Nanobody substitutions against an acyl carrier protein

Target, acyl carrier protein from Nostocales: MSNAEQLNIERTVLELLEYFVCEAGQKPQLTDILIDDLKVDGDDFGMDFVLELQRKFQIKIPAKEWNEVFTVQDVVNLVKRFYQ

Starting nanobody binder, numbered sequentially along its chain: QVQLQESGGGLVQPGGSLRLSCAASGFTFSDYAMGWFRQAPGKEREFVAASILSPFLRNYADSVKGRFTISTDNAKNTVYLQMNSLNSGDTAVYYCAAVTAEYLLSPRPEYYDYWGQGTQVTVSS

Folding the sequences together gives this model.
């Protein structure tokens, strides 16, 4: 995977989180914890985010893989695993 | 042997709250998605909510968003449904369901392999 592809994955993940999950003006960072920092534990914005993520990269990620995802960096790493 | 057992149903006043529990056994809880469905008399089974263990990936029916919260406790192999601001349209038998967490959380009941016996929720109007 090229450096350009890695930067595109990072940028896309951050943009989608900002759109679906973050409050106005909040900018997500790779070190942010999804539950604690981005407050994604009371709604299905994560579902909308995951659906769009899969569509943009044309990948399918088994739902159970998300059990191991805690930070924004973990999201990026998960996309990298399924993006060939 | 997979078993799902719901509890916590009962009679509640409009605007009230109720918490349902579903105890699961016979499978590795983290490999499954858990769901809640409901069925009122004369109606088809309706999706309510679904979740994996992580609170990040959850799905809610539009009719319950903001009022109901699904949650899980892996140590107890239990899924919960916190129901707030109840109204007469919420009167139904509530079913717990489970399916392997290979796909995103489906609102379609035919995707779920295991079902509990149901627990009655009645909102008196």
């Amino acid at each position: 995977m090229s450096n350009a592809e890695q930067l595109n994955i990072e940028r896309t993940v951050l943009e989608l989180l900002e759109y679906f999950v973050c409050e106005a003006g909040q900018k997500p960072q790779l070190t942010d914890i999804l539950i604690d920092d981005l407050k994604v534990d009371g709604d299905d914005f994560g579902m909308d985010f995951v659906l769009e993520l899969q569509r943009k990269f044309q990948i399918k990620i088994p739902a159970k893989e998300w059990n191991e995802v805690f930070t924004v960096q973990d999201v990026v790493n998960l996309v990298k695993r399924f993006y060939q | 042997q997979v078993q799902l057992q719901e509890s916590g149903g009962g009679l509640v006043q409009p605007g009230g709250s109720l918490r349902l529990s579903c105890a699961a056994s016979g499978f590795t809880f983290s490999d499954y998605a858990m769901g809640w469905f409901r069925q009122a008399p004369g109606k088809e089974r309706e999706f309510v909510a679904a979740s994996i263990l992580s609170p990040f990936l959850r799905n809610y029916a539009d009719s319950v968003k903001g009022r109901f919260t699904i949650s899980t406790d892996n140590a107890k192999n239990t899924v919960y449904l916190q129901m707030n601001s109840l109204n007469s349209g919420d009167t139904a038998v509530y079913y717990c369901a489970a399916v392997t967490a290979e796909y995103l959380l489906s609102p379609r009941p035919e995707y779920y392999d295991y079902w509990g016996q149901g627990t009655q929720v009645t909102v008196s109007s």

All structures and binding outcomes here are predictions, and none is a measurement.

1. In R58Q+E102D+Y103D, the outgoing binder R58 hydrogen-bonds to the backbone of target D41, E102 forms a salt bridge with target K64, and Y103 grazes target A63. What follows for binding is a predicted enhancement, and this variant becomes the running best. Q58 and D102 make backbone hydrogen bonds with target G42 and A63 respectively, while D103 pairs with target K60. These links plausibly outweigh the lost salt bridge and some lost nonpolar packing, though no substitution can be credited alone.

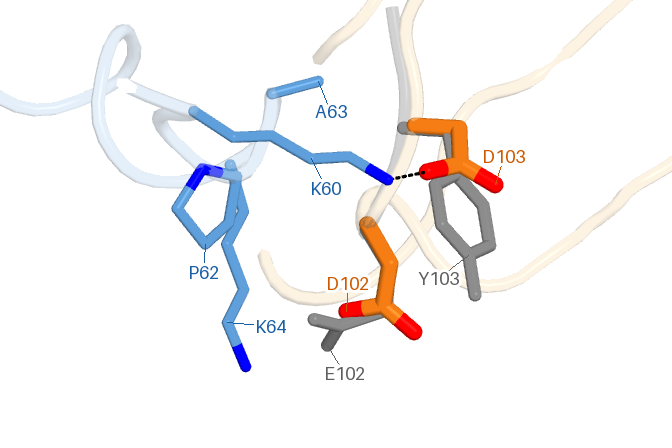
Binder E102D+Y103D beside target K60, P62, A63 and K64, with old side chains gray, new ones orange and target residues blue. Only one of the repeated predictions is pictured each time, with dashes for its possible hydrogen bonds; the text counts only contacts that most of the models share.

2. D102S+D103G replaces the binder aspartates that meet the backbone of target A63 and the charge of target K60. Once the pair is introduced, the modelled interaction weakens greatly. No reliable pose emerges, so new contacts are unknown. Lost negative charge and a more flexible CDR3 loop are possible causes.

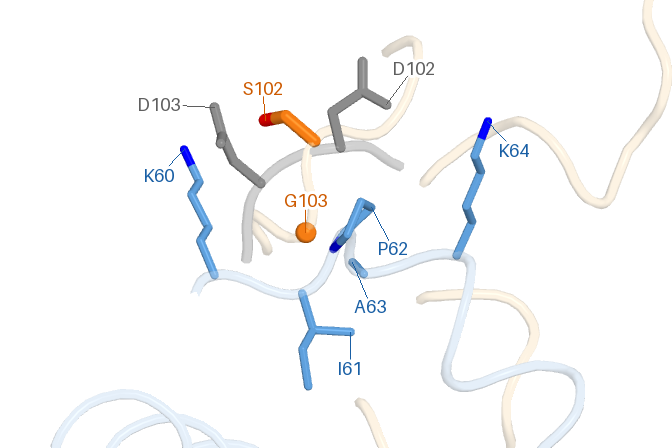
D102S+D103G, laid onto the earlier pose, near target K60, A63 and K64.

3. Q58R+L105R alters binder Q58, which lies against target G42 and bonds to its backbone, and L105, which rests on target M47. All told, the variant is predicted to bind far more weakly. Its placement is uncertain. Since the starting design accommodates R58, suspicion falls more on the new charge beside a nonpolar methionine.

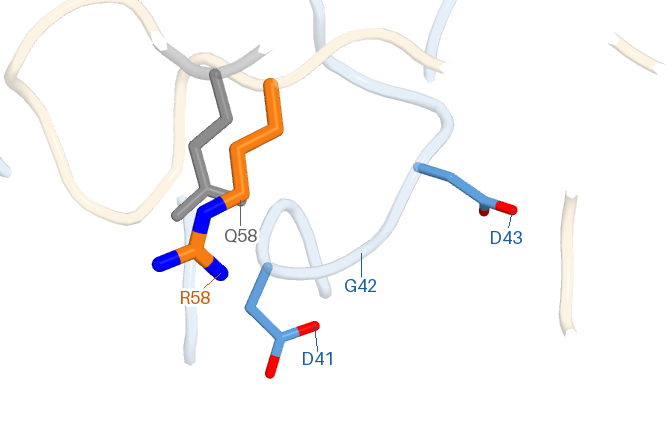
Q58R beside target D41, G42 and D43.

4. D103E+L104K lengthens the binder acid paired with target K60 and replaces the leucine covering target M47, V50 and L51. The variant loses much of its predicted affinity. It has no dependable pose, but a charged lysine probably suits that hydrophobic helix face poorly.

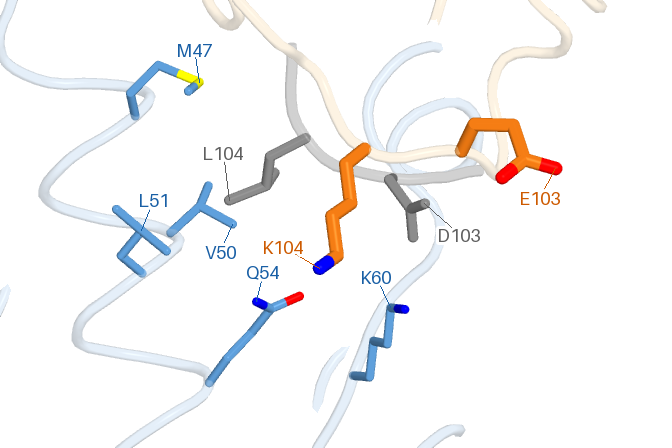
D103E+L104K, laid onto the earlier pose, near target M47, V50, L51 and K60.

5. S54I+L104V+L105G changes binder S54, which has a backbone hydrogen bond to target N67, and the leucines that together cover target M47, V50 and L51. Much weaker binding is computed for this variant. The complex is poorly defined; shrinking both leucines may leave the nonpolar patch exposed.

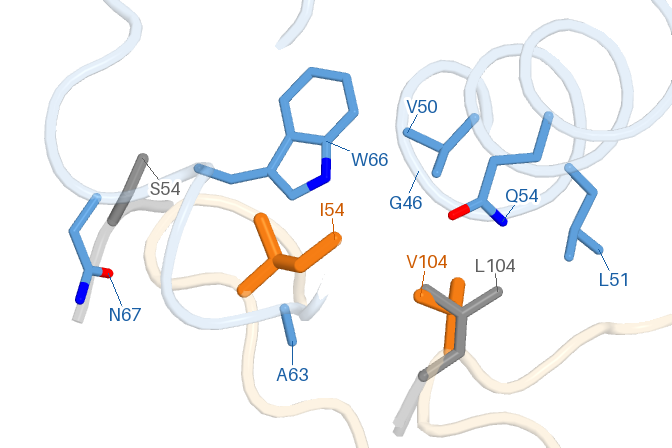
S54I+L104V with target V50, L51, W66 and N67.

6. In L53I+S54K+D103H, the outgoing binder L53 and S54 have backbone hydrogen bonds to target N67, and D103 pairs with target K60. The predicted consequence for binding is severe impairment. No trustworthy contacts are available, although histidine, being mostly neutral, would be a poor partner for the target lysine.

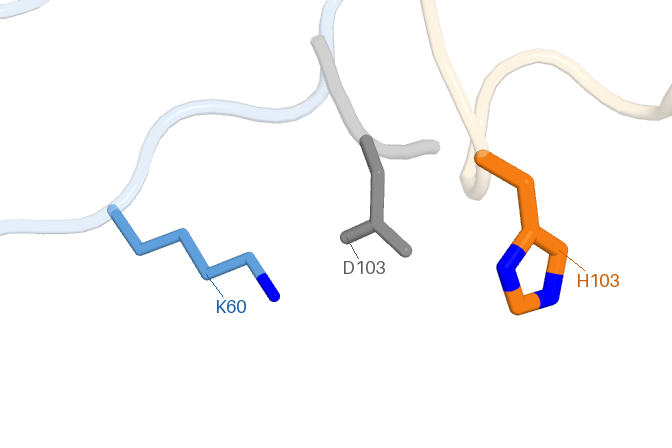
D103H, laid onto the earlier pose, beside target K60.

7. S54T+L57I+D102E+L105G alters binder S54 and D102, backbone-bonded to target N67 and A63 respectively, along with L57, on target M47 and A63, and L105, also on that methionine. With these in place, the modelled interaction weakens sharply. The binder finds no settled position. Three substitutions are conservative, but branching near the CDR2 backbone or glycine in CDR3 could change the loop shapes.

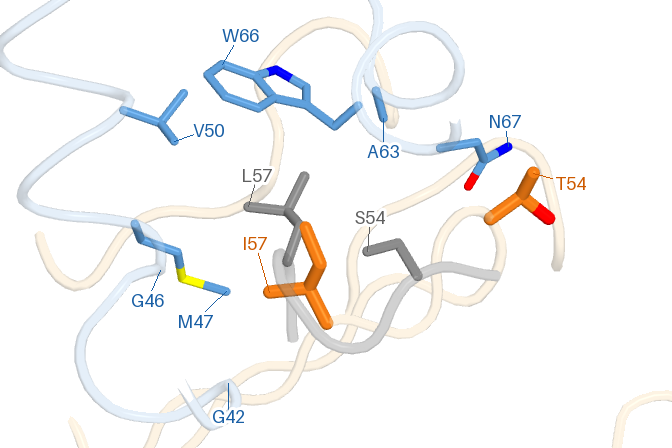
S54T+L57I with target M47, A63, W66 and N67.

8. I52L+L53V+A101V+L105I exchanges nonpolar binder residues. I52 lies against target A63, W66 and N67, and L53 bonds through its backbone to that asparagine. A101 fits against target A63 and K64, backbone to backbone, while L105 touches target M47. Overall, the variant is expected to bind far more weakly. Its geometry is unresolved, but the result suggests that shape matters even when hydrophobic character is preserved.

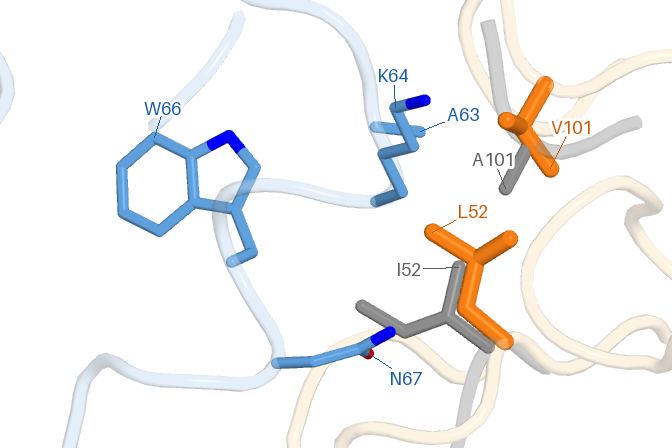
I52L+A101V beside target A63, K64, W66 and N67.

9. S54Y+L57M replaces the binder serine bonded to target N67 and the leucine against target M47 and A63. The variant suffers a large loss of predicted affinity. No convincing pose results. Tyrosine may be too bulky for the serine's place, though the methionine could also contribute.

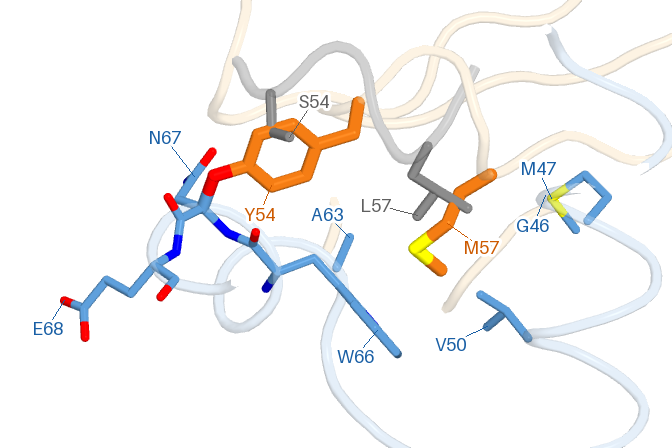
S54Y+L57M with target M47, A63, W66 and N67.

10. I52L+D102Q changes binder I52, seated on target A63, W66 and N67, and D102, bonded to the backbone of target A63. The computed result is much weaker binding. Contacts cannot be assigned. I52L also appears in variant 8, hinting that isoleucine's shape matters, but neither variant isolates it.

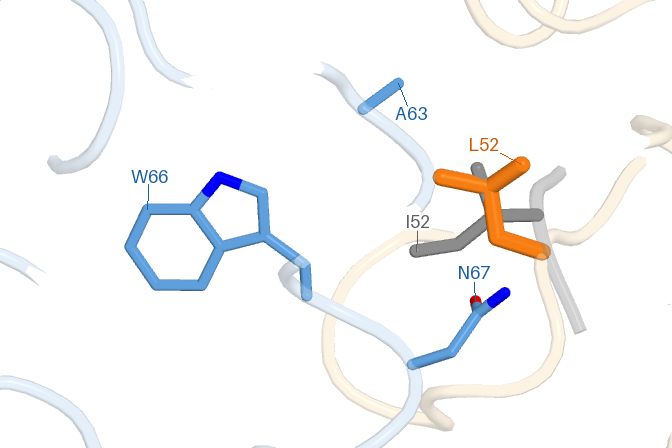
I52L beside target A63, W66 and N67.

11. L53Y+P55G+L57N reworks the binder's CDR2, where L53 bonds to target N67, P55 touches target I35 and bonds to the backbone of target G42, and L57 meets target M47 and A63. What follows is a large predicted impairment of binding. The pose is uncertain; losing proline's rigidity and leucine's nonpolar surface could both be costly.

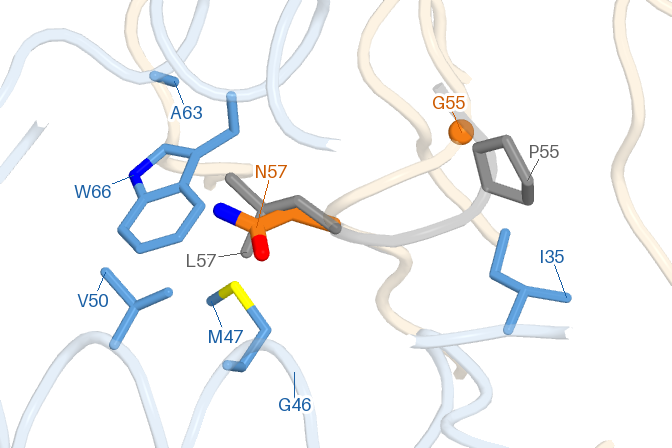
P55G+L57N, laid onto the earlier pose, near target I35, M47 and A63.

12. S30G+Q58L+D102G+L105I replaces binder residues with backbone hydrogen bonds to target N67, G42 and A63, respectively, plus the leucine on target M47. Once these are introduced, the predicted interaction weakens greatly. No clear arrangement emerges. Backbone bonds need no particular side chain, but glycines may loosen the loops that present them.

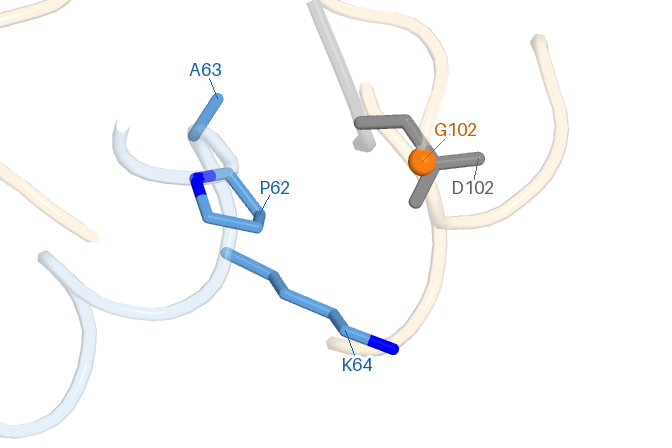
D102G, laid onto the earlier pose, beside target P62, A63 and K64.

13. A101P+D102E alters binder A101, which nestles against target A63 and K64 and bonds to their backbones, and D102, also bonded to target A63. All told, the variant binds far more weakly in the model. P101 still touches target A63, but the backbone bonds at both positions vanish and E102 only brushes target P62. Binder L57 gains target V50 while L105 leaves target M47. Proline lacks an amide hydrogen and restricts the backbone, which probably disrupts the pairing.

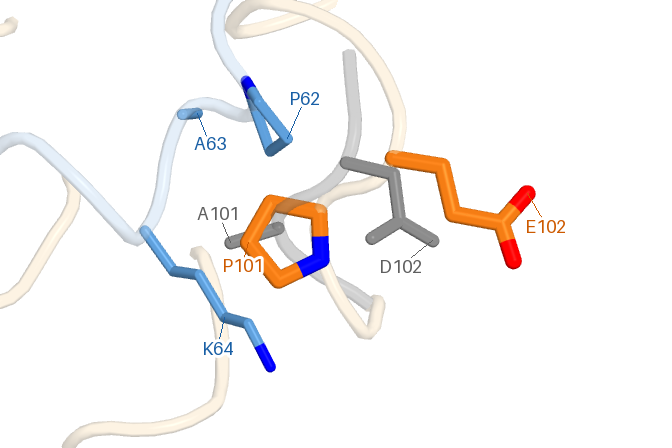
A101P+D102E beside target P62, A63 and K64.

14. S54N+L104K replaces the binder serine bonded to target N67 and the leucine on target M47, V50 and L51. The variant's predicted affinity falls steeply. N54 adds hydrogen bonds to the backbones of target W66 and V69, and binder L57 reaches target V50. However, K104 merely grazes target M47, and binder A101 loses its bond to target K64. As in variant 4, lysine on the hydrophobic patch is the likely liability.

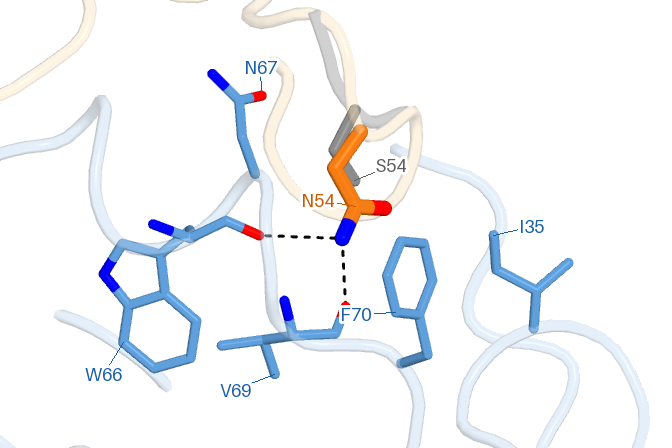
S54N with target I35, W66, N67 and V69.

15. L53V+S54N changes neighboring binder residues, both with backbone hydrogen bonds to target N67. Tighter binding is computed, and this variant replaces variant 1 as the running best. Both bonds persist, while N54 lies against target N67 and bonds to the backbones of target W66 and V69. Binder F56 and L57 regain contact with target G46 and V50 respectively, although D103 no longer pairs with target K60. The added bonds and packing may explain the gain, and the comparison further implicates L104K in variant 14.

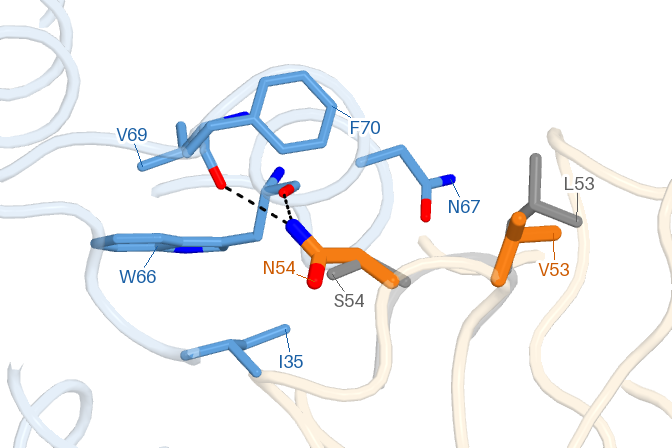
L53V+S54N with target I35, W66, N67 and V69.

16. In I52T+F56S+D103H, the outgoing binder I52 sits on target A63, W66 and N67, F56 lies among target L34, V40, G46, F49, V50 and W66, and D103 now only skims target A63. The expected effect on binding is severe impairment. The binder cannot be placed reliably, but small polar side chains would probably leave the hydrophobic pocket and its rim poorly filled.

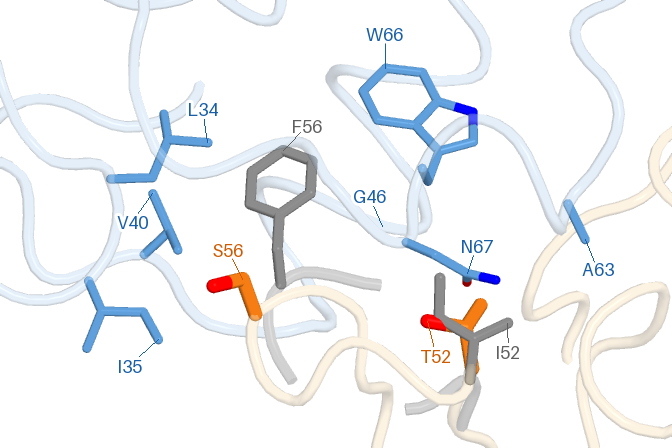
I52T+F56S with target L34, V40, A63 and W66.

17. N54S+F56L+N59Q+P107R changes binder N54, bonded to target W66, N67 and V69, and F56, in the target's hydrophobic pocket. Binder N59 only brushes target D44 and M47, and P107 has no lasting contact. Once these are introduced, the modelled interaction strengthens, making this the running best. L56 settles among target L34, I35, V40, F45 and V69. S54 retains only target N67, Q59 stays marginal, and R107 has no steady partner. Binder Y60 gains a backbone hydrogen bond to target D43, while L57 leaves target M47 and V50. A reseated CDR2 may underlie the gain, though the substitutions cannot be separated, and the asparagine's extra bonds appear dispensable here.

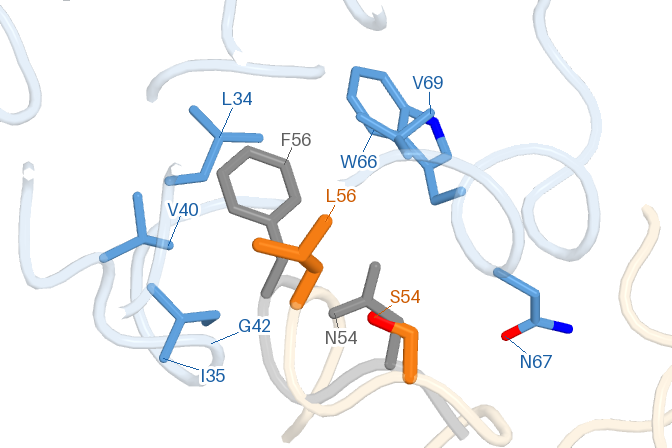
N54S+F56L with target L34, I35, V40, N67 and V69.

18. P55V+D102E replaces binder P55, resting on target I35, and D102, now only lightly touching target K60 through A63. Taken together, the pair is predicted to bind far more weakly. No firm pose is available. Since the starting design accommodates E102, losing proline's hold on the CDR2 turn seems the likelier cause.

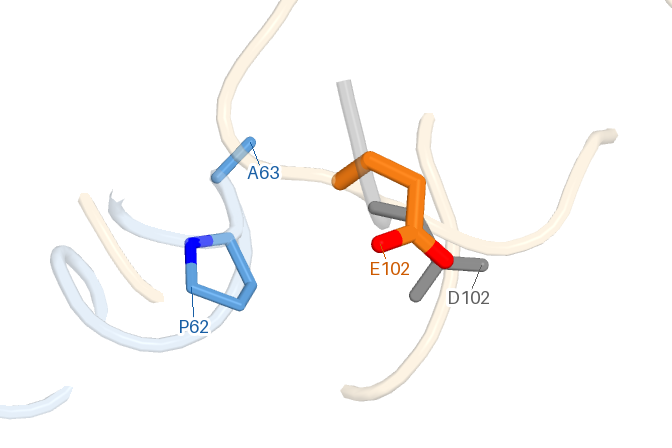
D102E, laid onto the earlier pose, beside target P62 and A63.

19. S54K+P55E+D103L+L104T alters binder S54 on target N67, P55 on target I35, D103, again paired with target K60, and L104 on target V50 and L51. The variant loses a great deal of predicted affinity. Its contacts are undetermined, but removing a salt bridge while making nonpolar contacts polar plausibly harms both loops.

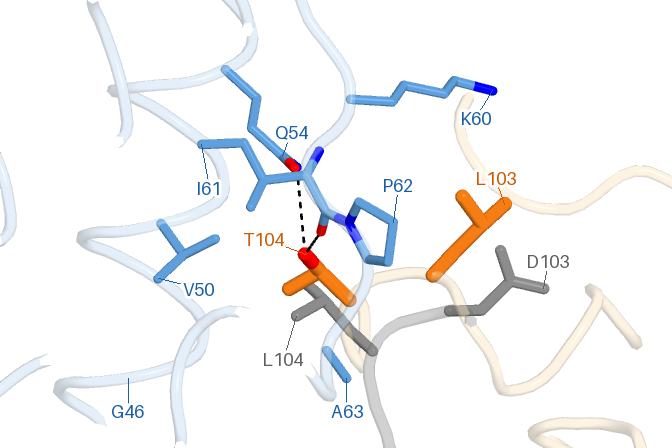
D103L+L104T with target V50, Q54, K60 and A63.

The overall best is variant 17, predicted to bind far better than the start. It carries L53V+F56L+R58Q+N59Q+E102D+Y103D+P107R: QVQLQESGGGLVQPGGSLRLSCAASGFTFSDYAMGWFRQAPGKEREFVAASIVSPLLQQYADSVKGRFTISTDNAKNTVYLQMNSLNSGDTAVYYCAAVTADDLLSRRPEYYDYWGQGTQVTVSS

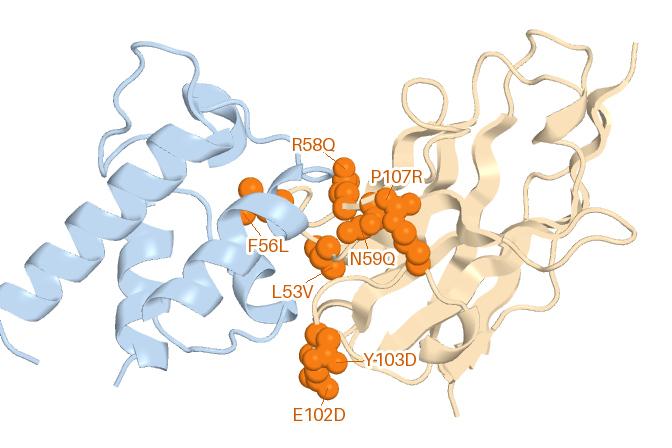
The whole final complex, with the target pale blue, the binder pale orange and side chains that differ from the start as orange spheres.

The predictions favor a nonpolar core supplied by CDR2 and CDR3. Binder position 56 takes leucine or phenylalanine in the pocket around target L34 and V40, with leucine in the best design. Binder I52 and L57 cover target A63 and W66, P55 meets target I35, and L104 covers target V50 and L51.

Around this core, they favor backbone hydrogen bonds from binder S30, V53 and S54 to target N67, from Q58 to target G42, and from A101 to target A63 and K64. A compact polar residue, serine or asparagine, suits binder position 54. Salt bridges join binder D103 to target K60 and binder K65 to target D43, although the first is absent from one improved variant. Every improved variant has aspartates at 102 and 103.

The predictions disfavor lysine at binder position 104 most clearly. They also count against proline at 101, bulky residues at 54, loss of P55, new glycines in the contact loops and polar replacements in the nonpolar core. Because every variant combines substitutions, each of these preferences remains an inference.